Target: WG repeat-containing protein from Flavobacterium

Target sequence: MKKMFLLLLILNHFSVFSQTEKLSYYIEKDSLLGVKNQDGKIIIPASNTIVPSIYDGILQEELKENILFFWVAKEDFKGYDRNGNYLFEPYLFDAGVDDFSESLMRFTENKKLGFADRNGNKIISAKYDWASSMDFGFAQYCQGCYFDRSKDDEHPPLVGGTWGYIDKKGLEIVPTEKRNHPKDFETENHQFIPYQFQYNNQEKQILDFFEKRKDQIIKIYKIDCIVKDLYFEIVQQPSKLEPYYTVKTFEVCDHYFHGANETYDDYKIFKVSQDGKEFYVSYIDLVNRKKYSEYVERKIQVDKWIKKNSKRTKH

Starting binder: MKLELEVLGSRAYVDVRYERLEELWLVDARVFYRGRRYRFKFAIVGKRTSIEEIRRVLEKRLAE

A model of the two together, with the target as the first chain:
Amino acid sequence: MKKMFLLLLILNHFSVFSQTEKLSYYIEKDSLLGVKNQDGKIIIPASNTIVPSIYDGILQEELKENILFFWVAKEDFKGYDRNGNYLFEPYLFDAGVDDFSESLMRFTENKKLGFADRNGNKIISAKYDWASSMDFGFAQYCQGCYFDRSKDDEHPPLVGGTWGYIDKKGLEIVPTEKRNHPKDFETENHQFIPYQFQYNNQEKQILDFFEKRKDQIIKIYKIDCIVKDLYFEIVQQPSKLEPYYTVKTFEVCDHYFHGANETYDDYKIFKVSQDGKEFYVSYIDLVNRKKYSEYVERKIQVDKWIKKNSKRTKH
Amino acid sequence: MKLELEVLGSRAYVDVRYERLEELWLVDARVFYRGRRYRFKFAIVGKRTSIEEIRRVLEKRLAE
């Protein structure tokens, strides 16, 4: 018995060599931001300026992101992993670092755009002069295009070059001349981007939950068009970092197609547990109904959210 | 929308979004004022707001 207990301790000792550090911000003089671990070890030196999206009072909060973005003192944003290793420069959009869209974000390298995942892996190498964010499983890109500042120095149009479409793996998508699937996306040139999503049986069951509730959700969103539909697409799989499916909505109308903004349209993005049994949405709850109210962001079951908002659709 | 505002001589970093269902402007503001860090989260009820209205609320919150 004592010898078996000793062997179990030795085996357990060897299996404990891997551990996840807890990271937090620290600030030095002149508001320079850095990152330390739970032992006070400097992971990223406090030489970075304050980044607007992550500046606030997070000194007390644990950093759980796999990519840490900082504005380094050259007016360049830099992305680092949790060990303090440099990853890439993010694409800058709307006065800040690009948002993840359908599990990918844009990054820049040698003045070209590529796409990276939430772990900081470069999924699509930097080779485009411009690319859109991923939306409905694809992105538009151009190569050899440029901003023509001779026409508008403040808001120059993007002109020239070769234009195309890529999927989330960076593979070229060839538009078709006719619709071959009901969900093929029609381009401005009246060509069709083949429907990009494929699902296993559990994912189909997840989407069936939303399909059964589609008419109720359409009413809550108050989609204002004659011919209307709502698509539900799984745009992110569960991972260790985020153990949920992410379901994104696409509002379909007679003359436009609009995917939800994953950063700003919380109630149009759903989270589903890894076992496919729990369905959540973010909900804004006001502390009071005064002109200036504090609010709390809650995560509730979709069926409860539908019930609440079905009673409140009197606007 | 991410904004940078001046509030009582200090920089404020403000994330603003419109929640169409309840007709709310959701504000999440981070202000580094007189060596201290503040975070103010509030909703402005209604269909419309302005940068000046947001600034006035922040000024009031800092005075408290």

All structures and binding outcomes here are computational predictions, and none comes from an assay.

## Design 1: V45->L

The V45->L variant is predicted to bind less well than the starting binder, which remains the working design. V45, on binder strand 4, makes backbone hydrogen bonds with target K291 and packs against it. The variant has no reliable pose, but valine's β-branched side chain may suit this strand pairing better than leucine.

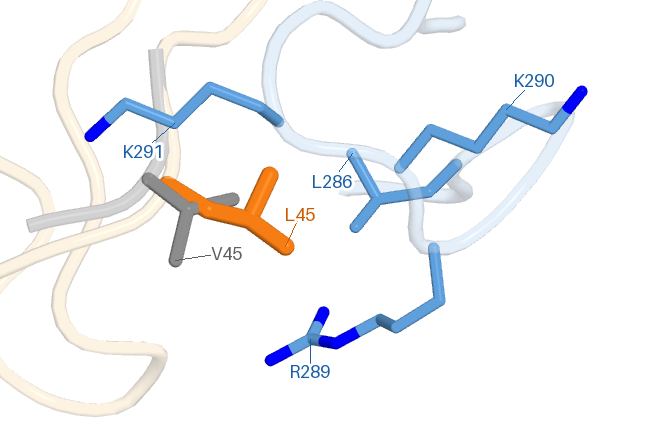
V45->L beside target L286 and R289 to K291, with the old side chain gray, the new one orange and target residues blue. Here and below, any dashes link polar atoms that lie close in one sampled model; the text follows the consensus of the predictions, so the two can differ.

## Design 2: M1->L/I44->K

With M1->L/I44->K, the binder is predicted to associate less readily than the working design. Binder M1 only grazes target Y264, while I44 packs against target Y292. Putting a charge against that ring is a plausible cause, though the edits are not separated and the variant cannot be placed reliably.

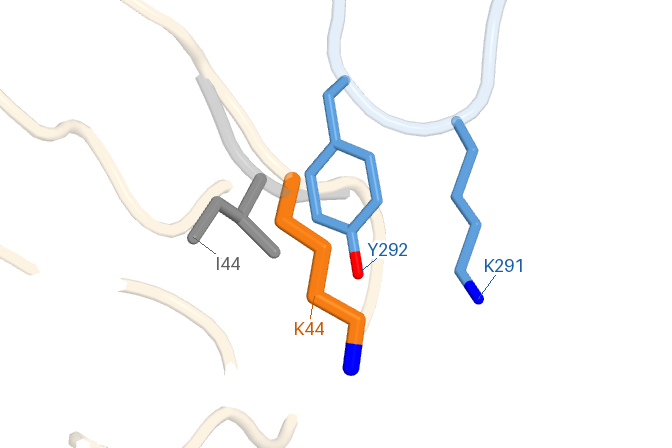
I44->K beside target K291 and Y292.

## Design 3: R37->F/Y38->R

Following R37->F/Y38->R, the modelled complex is more stable, and this becomes the working design. On binder strand 4, R37 lies against target Y55, D56 and G57. F37 instead packs on target I54 and Y55 and makes a backbone hydrogen bond with D56. Binder Y38 has no steady contact, and R38 just brushes target Y55 and D56. Phenylalanine seems suited to the partly hydrophobic patch, but neither edit can take the credit alone.

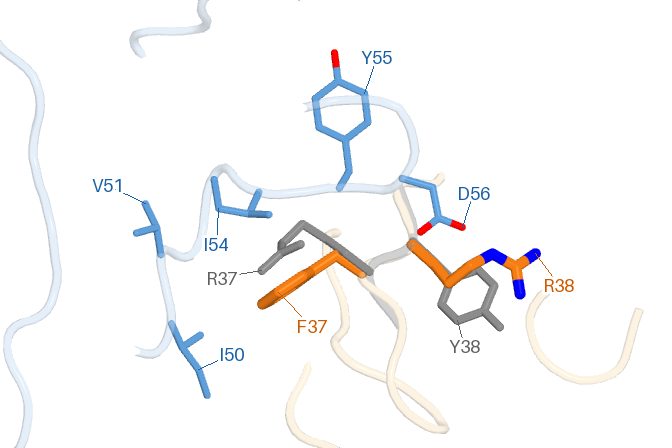
R37->F/Y38->R near target I50, V51 and I54 to D56, with the old binder laid onto the new pose.

## Design 4: E19->Q/R36->Y

E19->Q/R36->Y is expected to leave affinity about the same, and neither edit is kept. On binder strand 2, Q19 retains the glutamate's packing on target Y267 and also reaches I284. Binder position 36 trades a salt bridge with target D56 for packing on Y55. Gains and losses may cancel.

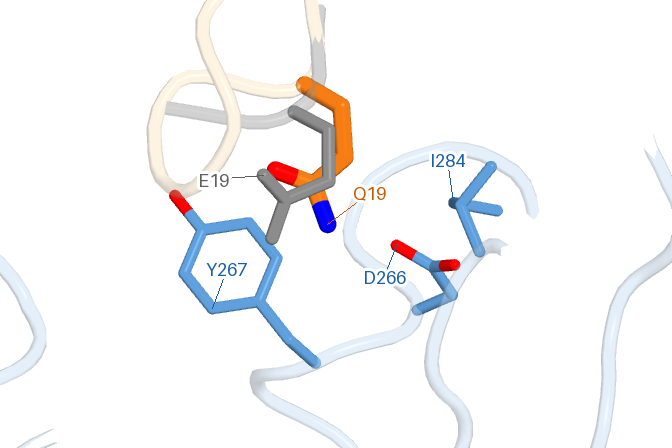
E19->Q beside target D266, Y267 and I284.

## Design 5: E19->N

The E19->N variant shows improved predicted binding and becomes the working design. Binder N19 still packs on target Y267 and adds a hydrogen bond to D266, while binder R20 gains packing on target K222. A short, neutral amide probably suits the acidic D266 better than another carboxylate does.

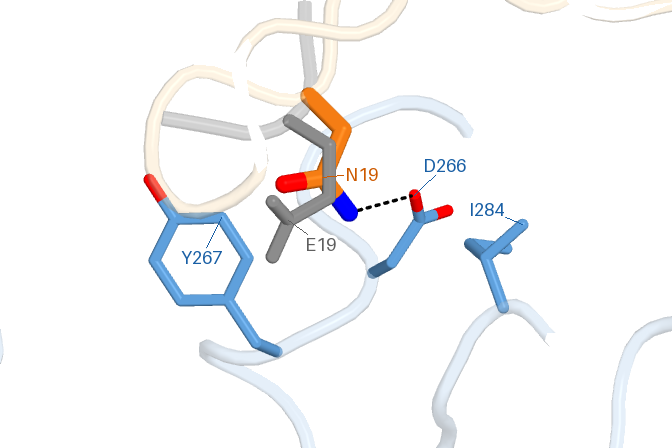
E19->N beside target D266, Y267 and I284.

## Design 6: R17->Y/F32->T

The R17->Y/F32->T variant is predicted to associate less readily, so it is dropped. R17, on binder strand 2, packs on target Y264 and forms salt bridges with D266 and E297. Tyrosine keeps only the packing. Binder T32 loses the phenylalanine's faint contact with target S31, and binder F37 and R39 also lose packing. The missing charge pairing is the likeliest cause, though it is not isolated.

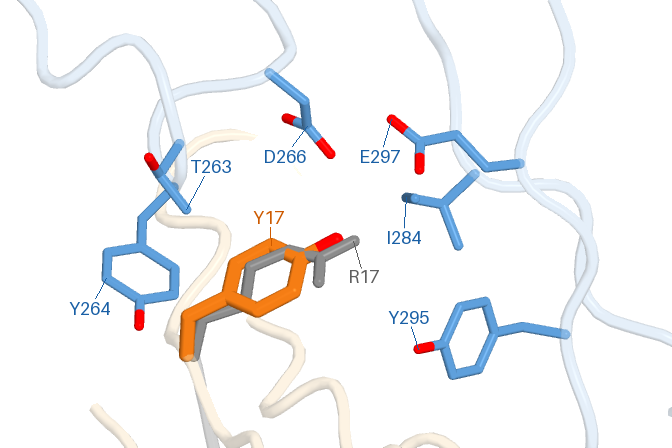
R17->Y beside target Y264, D266 and E297.

## Design 7: A43->G

Following A43->G, the modelled complex is far less stable, and the edit is discarded. A43, on binder strand 4, pairs its backbone with target S293. The variant has no dependable pose. Glycine can make the same hydrogen bond, but its flexibility may loosen the strand.

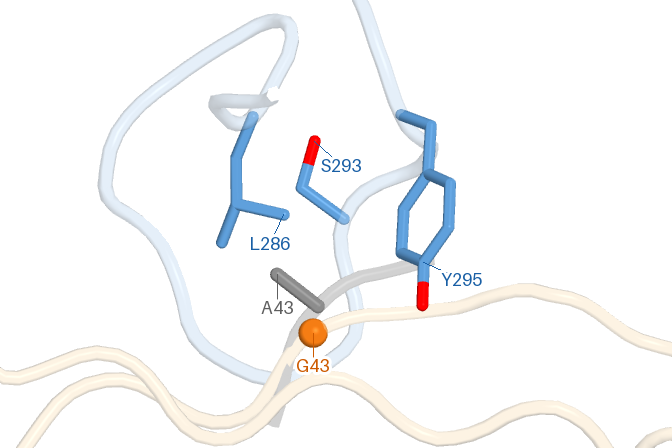
A43->G beside target L286, S293 and Y295.

## Design 8: A43->R

A43->R is expected to lower affinity sharply and is not kept. Again, no reliable pose emerges. A long, charged side chain may not fit where the binder's backbone meets target S293. Together with the glycine result, this suggests a need for a side chain that is small without making the strand flexible.

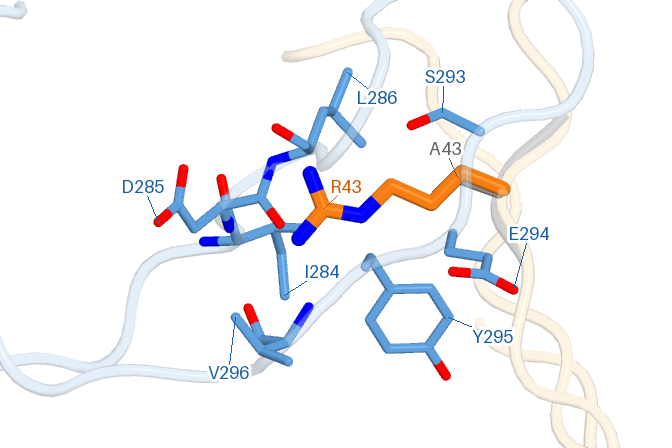
A43->R near target L286, S293 and Y295, with the variant laid onto the earlier design's pose.

## Design 9: V16->Q/R39->I

The V16->Q/R39->I variant shows greatly reduced predicted binding and is set aside. V16, on binder strand 2, has only marginal contact with target Y264, and R39, on strand 4, packs on target Y55. The variant cannot be placed with confidence, and these modest contacts do not explain so large a loss.

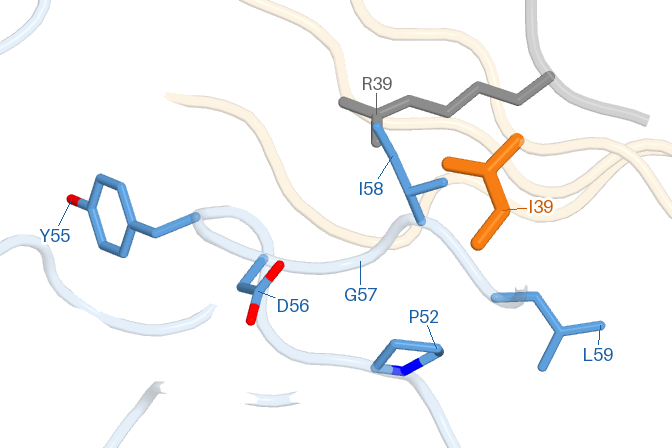
R39->I near target P52 and Y55 to L59.

## Design 10: L26->M/A43->L

With L26->M/A43->L, the binder is predicted to associate far less readily, and the working design stands. On binder strand 3, M26 packs on target I284 and Y295 just as leucine does. Binder L43 keeps the backbone bond to target S293, adds one to Y292 and packs on L286 and Y295. However, binder N19 loses its hydrogen bond to target D266, and R20 loses contact with target K222. Extra bulk at 43 may shift the binder, although the methionine could contribute.

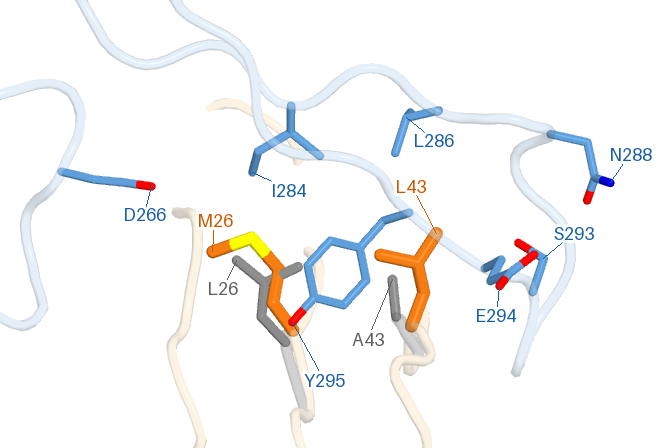
L26->M/A43->L near target I284, L286, S293 and Y295.

## Design 11: E53->N

Following E53->N, the modelled complex is less stable, so glutamate stays. Both side chains, on the binder's helix, hydrogen-bond to target Y292 and pack against it. With asparagine, binder V45 loses a backbone hydrogen bond to target K291, although binder D15 gains a hydrogen bond to target Y264. The shorter side chain may reach Y292 at some cost to the neighbouring strand pairing.

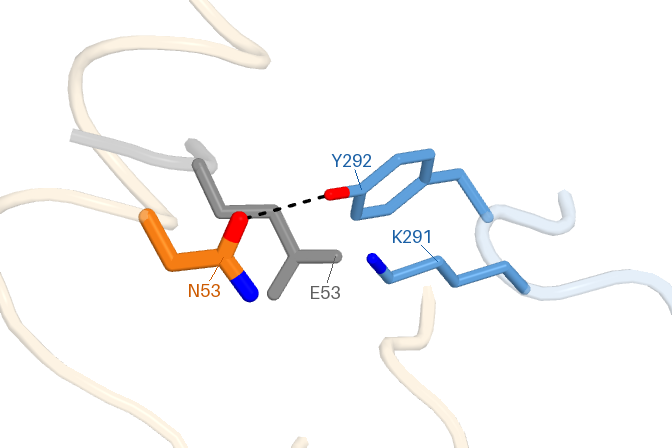
E53->N beside target K291 and Y292.

## Design 12: K2->R

K2->R is expected to leave affinity essentially intact and is not carried forward. K2, on binder strand 1, skims target D94 to V97 and Y264. Arginine hydrogen-bonds to the backbone of target F93 and V97, packs on D94 and A95, and forms a salt bridge with D99. Binder R20 meanwhile loses contact with target K222, which may offset these gains.

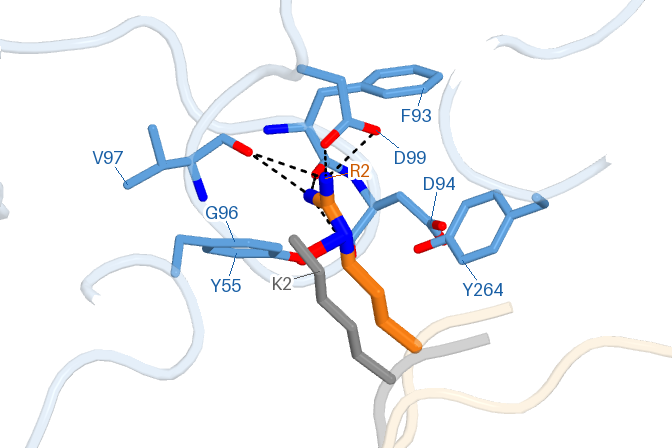
K2->R near target F93, D94, V97 and D99.

## Design 13: F37->R

The F37->R variant shows roughly unchanged predicted binding, and F37 stays. In the working design, binder F37 now packs on target I27, I50 and D56, whereas the restored arginine packs on G57. Phenylalanine therefore seems dispensable here. Design 3's gain may owe something to binder R38, though its faint contacts do not show how.

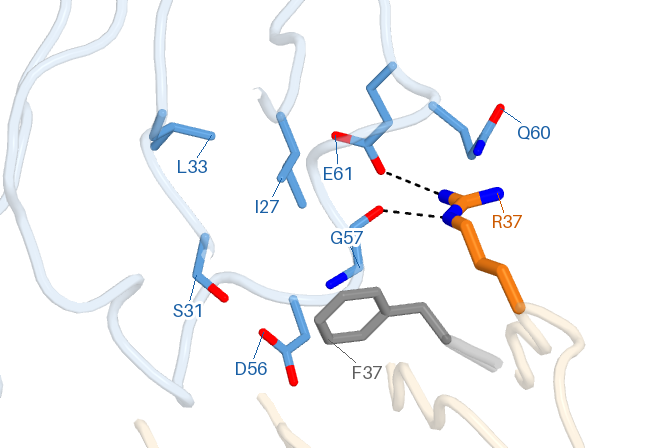
F37->R near target I27, D56 and G57.

## Design 14: E22->Q

The E22->Q variant is predicted to associate more readily and becomes the working design. E22, in a binder loop, forms a salt bridge with target R312. Glutamine instead packs on target Y283 and I284 and hydrogen-bonds to the I284 backbone, something its amide can do as a donor. Binder F37 also gains packing on target I58. This snugger fit apparently outweighs losing the salt bridge, binder N19's hydrogen bond to target D266 and R20's contacts with target K222.

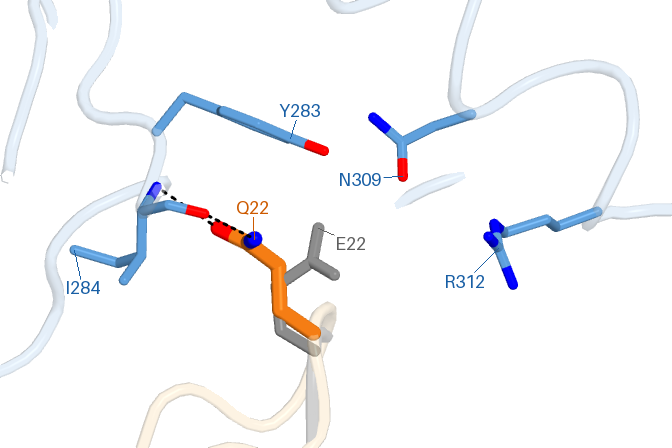
E22->Q near target Y283, I284, N309 and R312.

## The resulting binder

The best design overall carries E19->N/E22->Q/R37->F/Y38->R. It is predicted to bind far better than the starting binder, with a confidently modelled interface.

Final binder: MKLELEVLGSRAYVDVRYNRLQELWLVDARVFYRGRFRRFKFAIVGKRTSIEEIRRVLEKRLAE

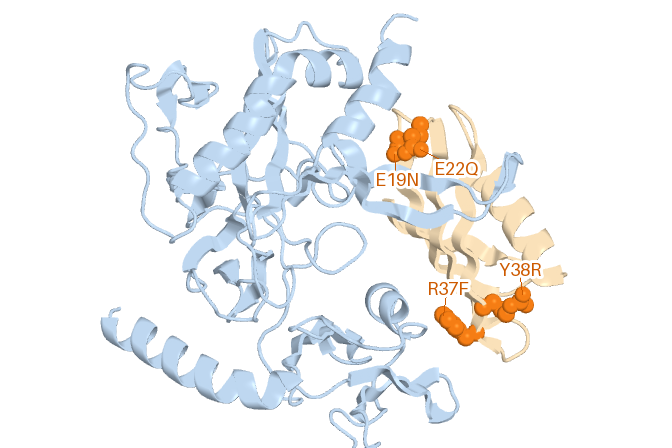
The final complex, with the target pale blue, the binder pale orange and side chains that differ from the start as orange spheres.

## What this target wants

The predictions favor a binder strand paired with target K291 to S293, with alanine at binder position 43 and valine at 45. Binder I44, E53 and V57 surround target Y292. Hydrophobic side chains at binder positions 21, 24 and 26 cover target I220, Y267, W305, I284, L286 and Y295.

Near target D266 and E297, the models favor arginine at binder position 17 and asparagine at 19. Glutamine at 22 suits the backbone of target I284. Binder position 37 accepts phenylalanine or arginine, and extra contacts at position 2 bring no clear predicted gain.

The predictions argue most strongly against glycine or bulk at binder position 43, and also against leucine at 45 and asparagine at 53. Lysine at 44, loss of R17 and changes to V16 or R39 are suspect, but appear only in paired edits.